Substitutions in a minibinder against an antitoxin SocA-like Panacea domain-containing protein

The target was an antitoxin SocA-like Panacea domain-containing protein.

Target sequence: MGADKKEFILELLAGIGEIRGRTKLQKIIFLGQKELGLREIFDFDEYYYGPYAQDLTSSLDELVSEGKIIEDKIAMGDYIQYSYKLAPGYDSVSSKYIPETTMSKLCRLAKMPRSRIIDYVYRKYLPHRI

Starting binder sequence: MMEELERQYQEIVDANLPAEEALNRVRALFLEMFHAVEAMPGISTAELMEYDEALFHLANRFALRLAERYYPDDEELIARLRKP

Predicted structure:
Amino acid sequence: MGADKKEFILELLAGIGEIRGRTKLQKIIFLGQKELGLREIFDFDEYYYGPYAQDLTSSLDELVSEGKIIEDKIAMGDYIQYSYKLAPGYDSVSSKYIPETTMSKLCRLAKMPRSRIIDYVYRKYLPHRI
Amino acid sequence: MMEELERQYQEIVDANLPAEEALNRVRALFLEMFHAVEAMPGISTAELMEYDEALFHLANRFALRLAERYYPDDEELIARLRKP
């Protein structure tokens, strides 16, 4: 059960490379499941502060503690920038969860400004109305 | 600049909104700022990414201030905001 979640994250990072921030990772996987045909591996809570999957965060943390994912912390003066990438030696993950055409789309999302993705997700999927 | 942001933040606090709505208003404020930067004539992709990163983290600090001050019992929300 948990192995599917970790294997997915490893496959995704093998394809997209480095990603800055947990919010960006959360939103591109959410869009993958909602719009890009991915299996619903992660359970997104659509109730608070937009879509969020605690099981994704837990799986990421476990992979970092296991040494399979590197979490870089970069001091930017006023804030700390976090980024995630595969540790050396783990780039041989098979293409089990992400079709090649879907991976191409996820790679394009990963190269976008984080706020553009957040804006799209909130406008389309946030249940809140003002 | 920073004074205007503090003023707008204080207006959101004074409105005494549910936590989700107050945080959505902080987010909307900073997305509006992002869109203004995105529309700048001649901005490069690299410049946009740098401004976006700075704006996102600034917005997140305001959201965290709001959550810690006025919604301290929402531990899940605060944990999300501490490591964005």

None of these binders was made or assayed, and all structures and binding effects are computed predictions.

1. With Glu53→Leu/Leu81→Trp in the binder, affinity for the target was predicted to fall sharply. In the starting design, which remained the parent, Glu53 on helix 3 formed a salt bridge with target Arg114 and lay against target Tyr79 and Gln81. Leu81 on helix 4 met target Tyr49. The candidate could not be placed reliably on the target, so its contacts were unknown. The lost charge, the bulk of tryptophan or both may have been responsible.

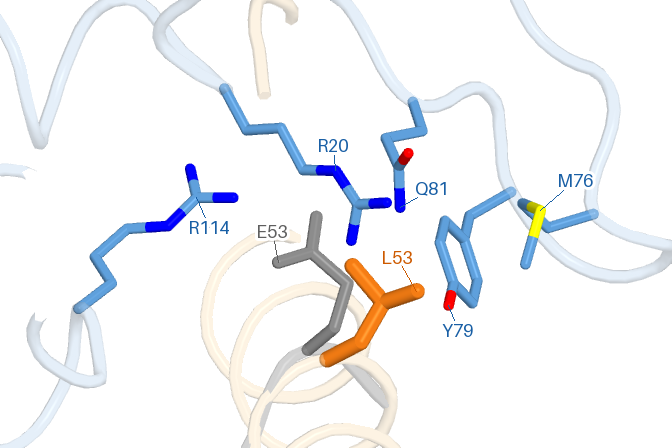
Glu53→Leu laid onto the parent's pose near target Arg20, Tyr79, Gln81 and Arg114, with the old side chain gray, the new one orange and target residues blue. Dashes in these pictures mark polar contacts in a single prediction; only those that persist from model to model count as bonds in the text.

2. The Met49→Gln/Leu77→Phe candidate was predicted to bind more strongly than the parent. On helix 3, Gln49 kept methionine's contact with target Pro113 and exchanged packing against target Met112 for a hydrogen bond to the backbone of target Lys111. On helix 4, Phe77 reached target Tyr48 as well as Tyr49, as a broad ring can among tyrosines. Binder Arg27 and Arg80 gained hydrogen bonds to the target Tyr49 backbone, and binder Asp74 bonded to target Tyr48. Either substitution could have supplied the gain, and both were carried forward.

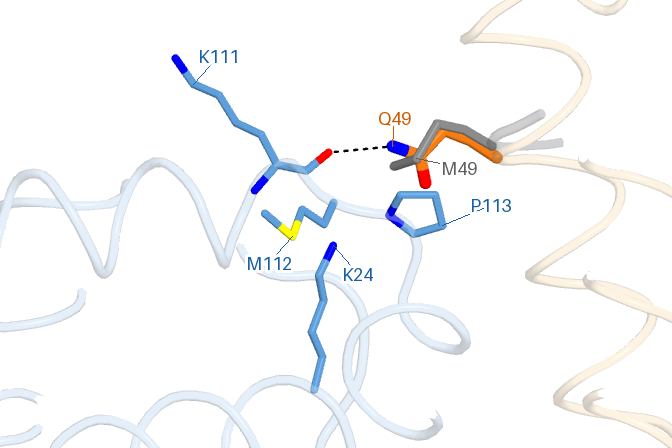
Met49→Gln beside target Lys24, Lys111, Met112 and Pro113.

3. For the binder carrying Phe56→Met/Arg80→Lys, modelled association was disfavored relative to the parent. Met56 on helix 3 still touched target Arg114 and Ile118 but no longer reached Thr23. Lys80 on helix 4 lay against target Tyr47 and Tyr52, without arginine's hydrogen bond to the target Tyr49 backbone, and binder Phe77 also lost contact with that tyrosine. The slimmer side chains may have filled their sites less well.

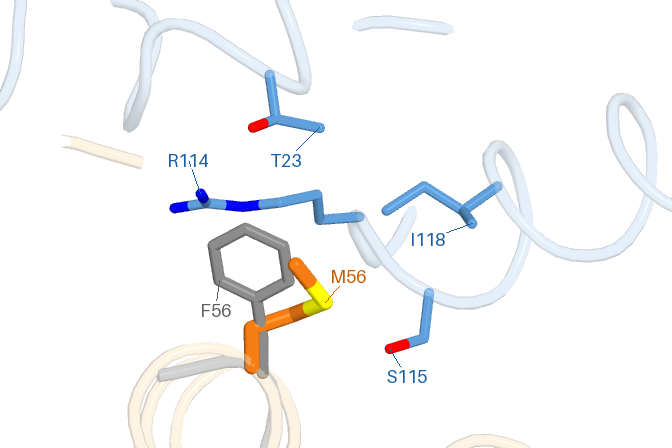
Phe56→Met among target Thr23, Arg114, Ser115 and Ile118.

4. After Leu23→Phe/Phe77→Tyr/Arg80→His, the interface was computed to be less stable than the parent's. Phe23 on helix 2 added target Tyr48 to leucine's contact with Tyr49, while Tyr77 traded target Tyr49 for Tyr47. His80 stayed against target Tyr52 but lacked the backbone hydrogen bond to target Tyr49. The added rings apparently did not make up for a looser hold on that residue.

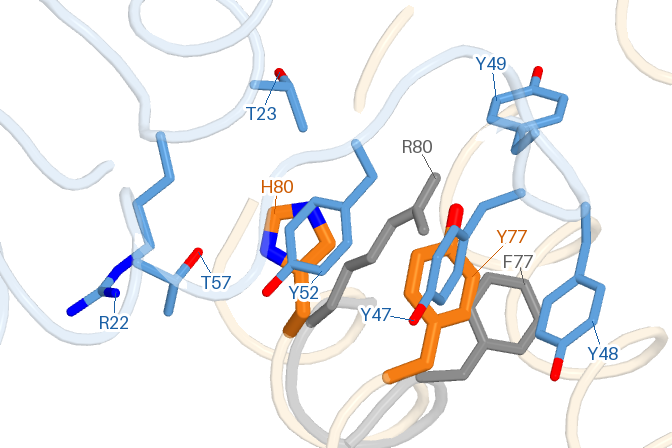
Phe77→Tyr/Arg80→His near target Tyr47, Tyr48, Tyr49 and Tyr52.

5. With Asn16→Gly/Gln49→Met/Phe77→Leu, affinity was expected to decrease. Loop position 16 had no persistent target contact before or after, and the other substitutions undid candidate 2. Met49 rested against target Lys111, Met112 and Pro113 without the backbone hydrogen bond, and Leu77 touched only target Tyr48. The hydrogen bonds gained earlier by binder Arg27, Asp74 and Arg80 disappeared. This supported the value of the earlier pair, although glycine may also have loosened the loop.

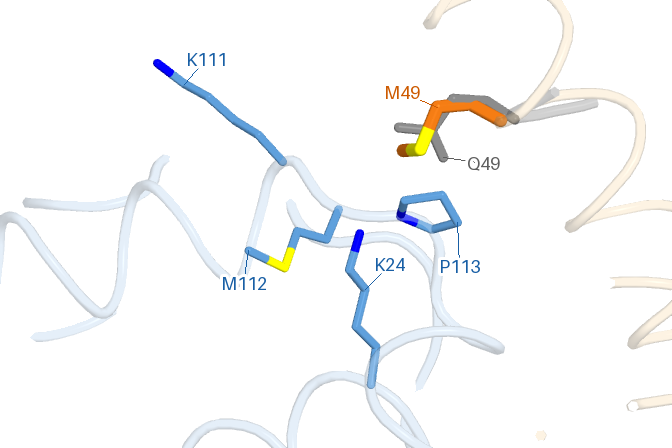
Gln49→Met beside target Lys24, Lys111, Met112 and Pro113.

6. The Leu31→Phe/Gln49→His/Glu76→Gln candidate was modelled as binding more strongly than the parent. On helix 2, Leu31 had touched target Ser115 and Asp119, whereas Phe31 met Ile118, Asp119 and Tyr122, a more hydrophobic surface suited to its ring. His49 kept the hydrogen bond to the target Lys111 backbone and recovered packing against target Met112, combining features of glutamine and methionine. Gln76 on helix 4 lay against target Gln54, as glutamate had. All three substitutions were carried forward, their separate contributions unresolved.

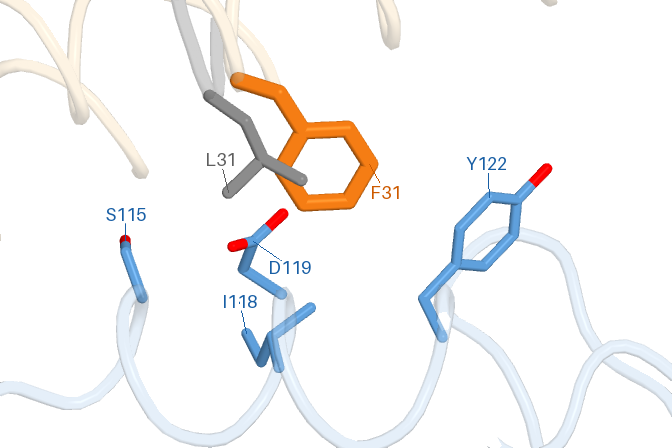
Leu31→Phe with target Ser115, Ile118, Asp119 and Tyr122.

7. For the binder carrying Phe30→Met/Glu38→Ala/Asn60→Asp, predicted association was favored over that of the parent. On helix 2, Phe30 had touched target Ser115, whereas the flexible Met30 found a nonpolar partner in target Ile118. Ala38, on the same helix, gave up a salt bridge with target Arg116, and Asp60 on helix 3 lost asparagine's hydrogen bond and packing with target Tyr49. Elsewhere, binder Leu23 regained target Tyr49 and binder Asn24 met target Arg129, while backbone hydrogen bonds involving target Tyr48 were lost. These mixed changes did not clearly explain the gain. The candidate became the parent.

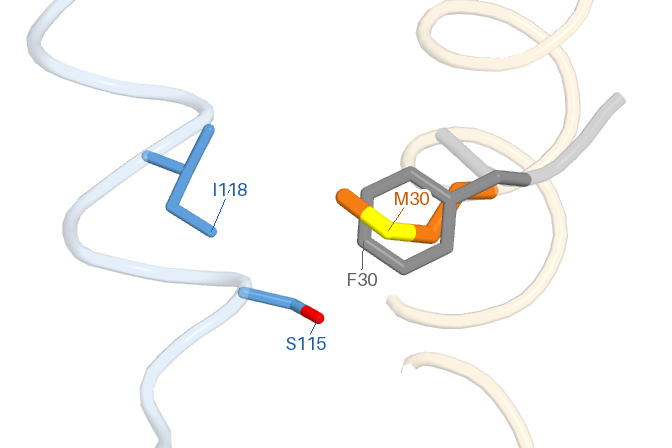
Phe30→Met beside target Ser115 and Ile118.

8. After Ala28→Tyr/His57→Ile/Asp74→Trp, the interface was predicted to be far less stable. In the parent, Ala28 on helix 2 grazed target Ile130, His57 on helix 3 rested on target Tyr79, and loop residue Asp74 hydrogen-bonded to target Tyr48. No dependable binding arrangement emerged for the candidate. Crowding by the large rings and removal of the aspartate were possible causes.

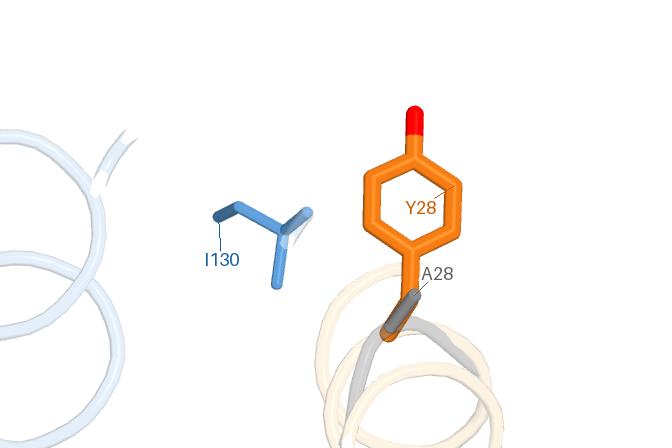
Ala28→Tyr laid onto the parent's pose beside target Ile130.

9. With Phe31→Trp/Arg80→Tyr, computed affinity dropped steeply. Trp31 kept target Ile118 and Asp119 and picked up Ser115, but lost Tyr122 and Ile130. Tyr80 preserved the hydrogen bond to the target Tyr49 backbone and extended its packing to target Tyr47 and Tyr48. Since position 80 showed no obvious deficit, a poor fit of the larger indole at 31 was plausible, though it was not tested alone.

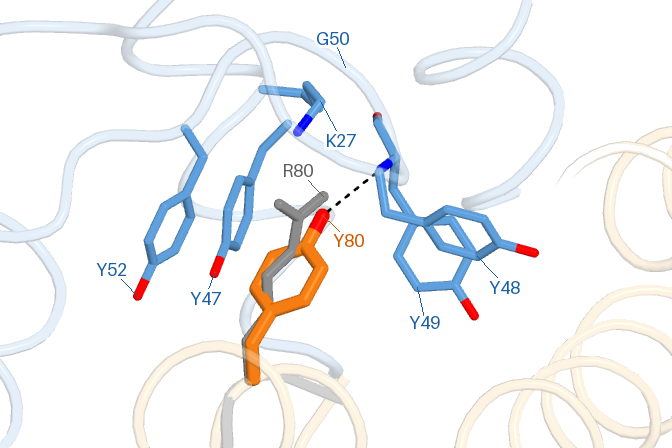
Arg80→Tyr among target Lys27, Tyr47, Tyr48, Tyr49 and Tyr52.

10. The Ala28→Arg/His49→Gln/Arg80→Pro candidate was expected to bind less strongly than the parent. Arg28, like alanine, only brushed target Ile130. Gln49 kept its backbone hydrogen bond to target Lys111 but left target Met112. Pro80 touched target Tyr47 and Tyr52 and lost both packing and hydrogen bonding with target Tyr49. Because proline lacks a backbone amide hydrogen, it may also have disturbed helix 4.

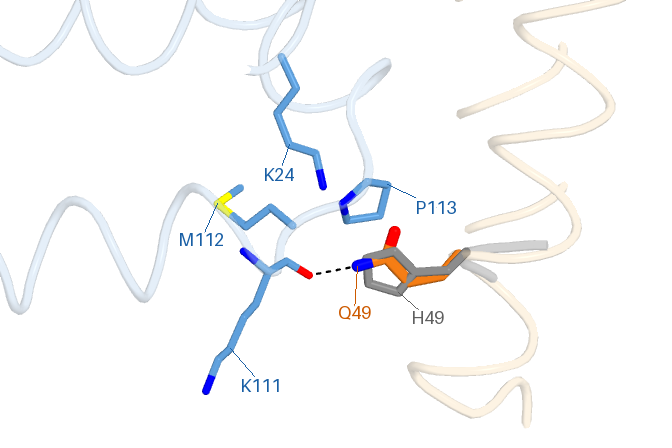
His49→Gln beside target Lys24, Lys111, Met112 and Pro113.

11. For the binder carrying Phe56→Met/Tyr71→Phe/Pro84→Ala, association was predicted to be strongly disfavored. Met56 touched target Arg114 and Ser115, giving up Thr23 and Ile118, and binder Met30 also lost target Ile118. Loop residue Phe71 stayed against target Tyr48, although binder Asp74 no longer bonded to it. The terminal Ala84 kept a backbone hydrogen bond with target Arg22 and bonded to target Thr23 in place of Arg114. Taken with candidate 3, this suggested a preference for the ring at 56.

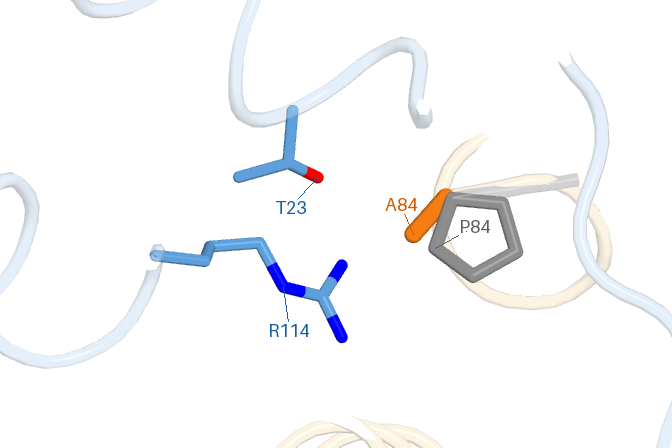
Pro84→Ala near target Thr23 and Arg114.

12. After Phe31→Leu/His49→Gln/Gln76→Lys, the modelled interface was much less stable. Leu31 reached only target Ser115 and Asp119, losing the ring's contacts with Ile118, Tyr122 and Ile130. Gln49 retained only target Pro113, and Lys76 scarcely met target Gln54. Binder Arg27 also disengaged from target Tyr49. Reduced packing at several sites probably contributed.

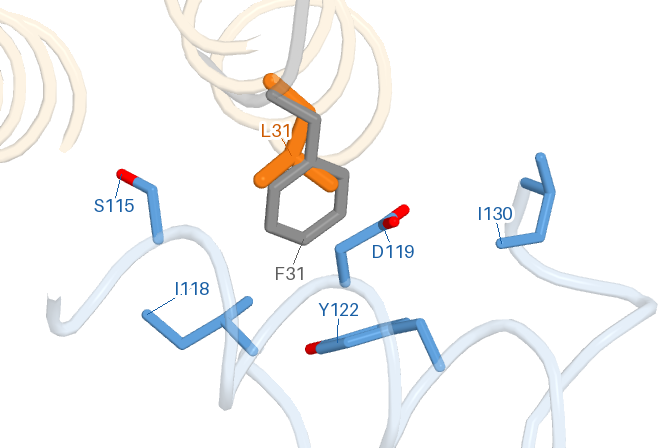
Phe31→Leu with target Ser115, Ile118, Asp119, Tyr122 and Ile130.

13. With Arg27→Trp/Ala38→Ile, affinity was predicted to decrease greatly. Arg27 on helix 2 had lain against target Tyr49, Ile118 and Tyr122, hydrogen-bonding to the Tyr49 backbone and to Tyr122. Trp27 touched both tyrosines but bonded to neither, and binder His35 lost its hydrogen bond to target Asp119. Ile38 remained as marginal to target Arg116 as alanine had been, so removal of the arginine seemed the likelier cause.

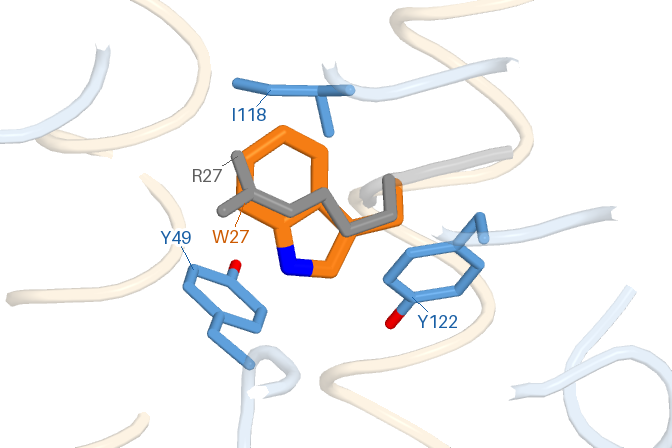
Arg27→Trp among target Tyr49, Ile118 and Tyr122.

14. The Ala38→Ser/His49→Glu candidate was computed to bind more weakly than the parent. Ser38 still made little contact with target Arg116. Glu49 formed salt bridges with target Arg20 and Lys24 but abandoned histidine's contacts with target Lys111, Met112 and Pro113. Charge pairs must compete with water, and these may have been worth less than the hydrogen bond and packing they replaced.

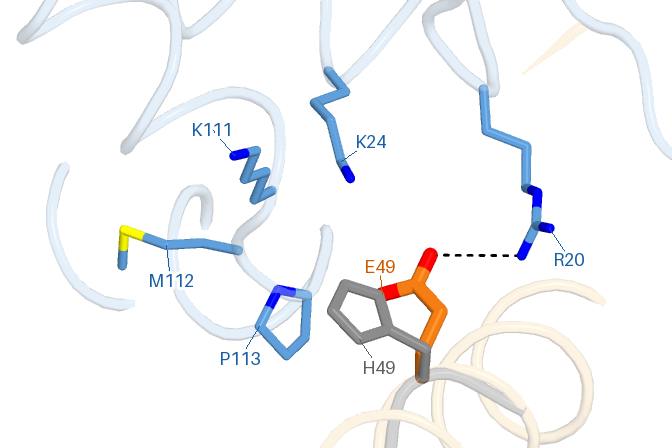
His49→Glu with target Arg20, Lys24, Lys111, Met112 and Pro113.

15. For the binder carrying Leu23→Glu/Phe77→Tyr/Lys83→Val, modelled association was heavily disfavored. In the parent, Leu23 and Phe77 both rested on target Tyr49, while loop residue Lys83 lay against target Arg22 and Tyr82 and formed a salt bridge with target Glu71. The candidate's placement was too uncertain to assign contacts. A carboxylate beside the tyrosine ring, or valine's inability to form the salt bridge, could have contributed.

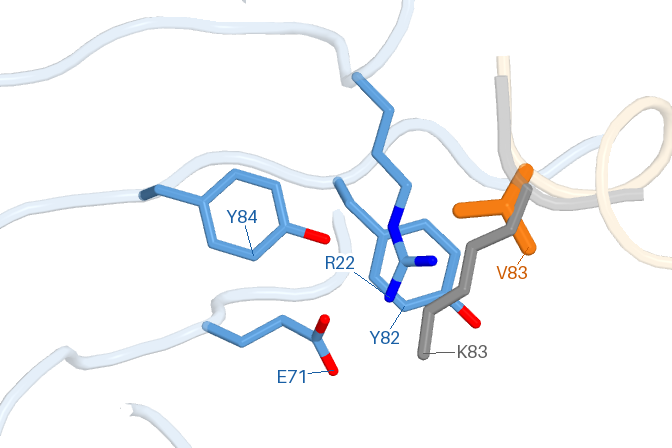
Lys83→Val near target Arg22, Glu71, Tyr82 and Tyr84.

16. After Arg27→Ile/Phe34→Tyr/Ala59→Ile, the interface was expected to be less stable. Ile27 kept contact with target Tyr49 and Tyr122, but its nonpolar side chain could not replace arginine's hydrogen bonds. Tyr34 on helix 2 covered target Pro113, Ser115 and Arg116 just as phenylalanine had, and position 59 on helix 3 still only skimmed target Tyr49. Binder Pro84 also lost its backbone hydrogen bonds. Of the substituted sites, position 27 offered the clearest explanation.

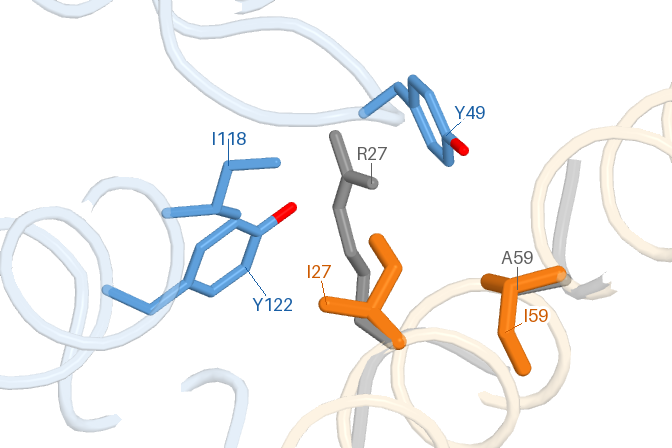
Arg27→Ile/Ala59→Ile near target Tyr49, Ile118 and Tyr122.

17. With Arg27→Phe/Phe34→Tyr/Glu53→Gln, predicted affinity fell far below the parent's. Phe27 met target Tyr49 and Tyr122 without hydrogen bonding, and Tyr34 again kept the existing contacts. Gln53 still bonded to target Gln81 but lost the salt bridge with target Arg114 and the contact with target Arg20. Neutralizing this position may have compounded the loss of binder Arg27.

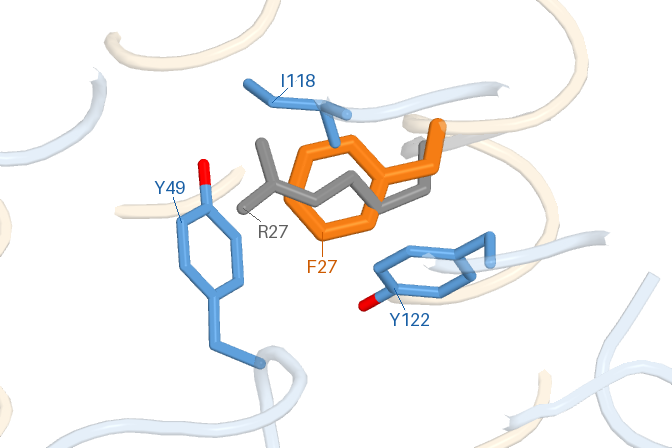
Arg27→Phe among target Tyr49, Ile118 and Tyr122.

Candidate 7 was the best design overall, with predicted binding far stronger than that of the starting design. It differed from the start by Phe30→Met/Leu31→Phe/Glu38→Ala/Met49→His/Asn60→Asp/Glu76→Gln/Leu77→Phe, and its interface was modelled with confidence.

Final binder sequence: MMEELERQYQEIVDANLPAEEALNRVRALMFEMFHAVAAMPGISTAELHEYDEALFHLADRFALRLAERYYPDDEQFIARLRKP

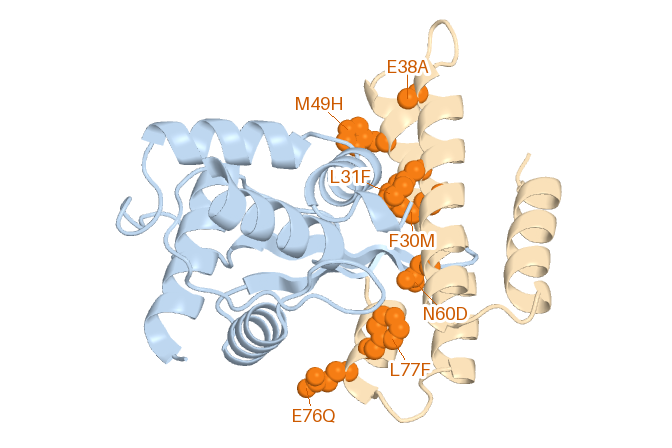
The final complex, with the target pale blue, the binder pale orange and side chains that differ from the start as orange spheres.

Because substitutions always came in groups, preferences at single positions remained inferences. At the target's Tyr47–Tyr52 loop, the predictions favored packing from binder Leu23, Phe77 and Leu81, combined with hydrogen bonds from binder Arg27, Asp74 and Arg80. Every candidate that replaced either arginine fared worse, even though both lay near the positive charge of target Lys27.

Along target Lys111–Tyr122, the predictions favored phenylalanine at binder positions 31, 34 and 56, a flexible nonpolar methionine at 30, and at 49 a histidine able both to pack and to bond to the backbone. Binder His35 and Asp52, which were never varied, supplied further hydrogen bonds there. The favored design also kept an acid at 53 for target Arg114 and a base at 83 for target Glu71.

The predictions weighed against hydrophobic replacements at binder position 27, leucine or tryptophan at 31, glutamate at 49, neutral residues at 53, methionine at 56 and tyrosine at 77. Added aromatic bulk or new salt bridges did not rescue candidates that gave up hydrogen bonds to the target backbone.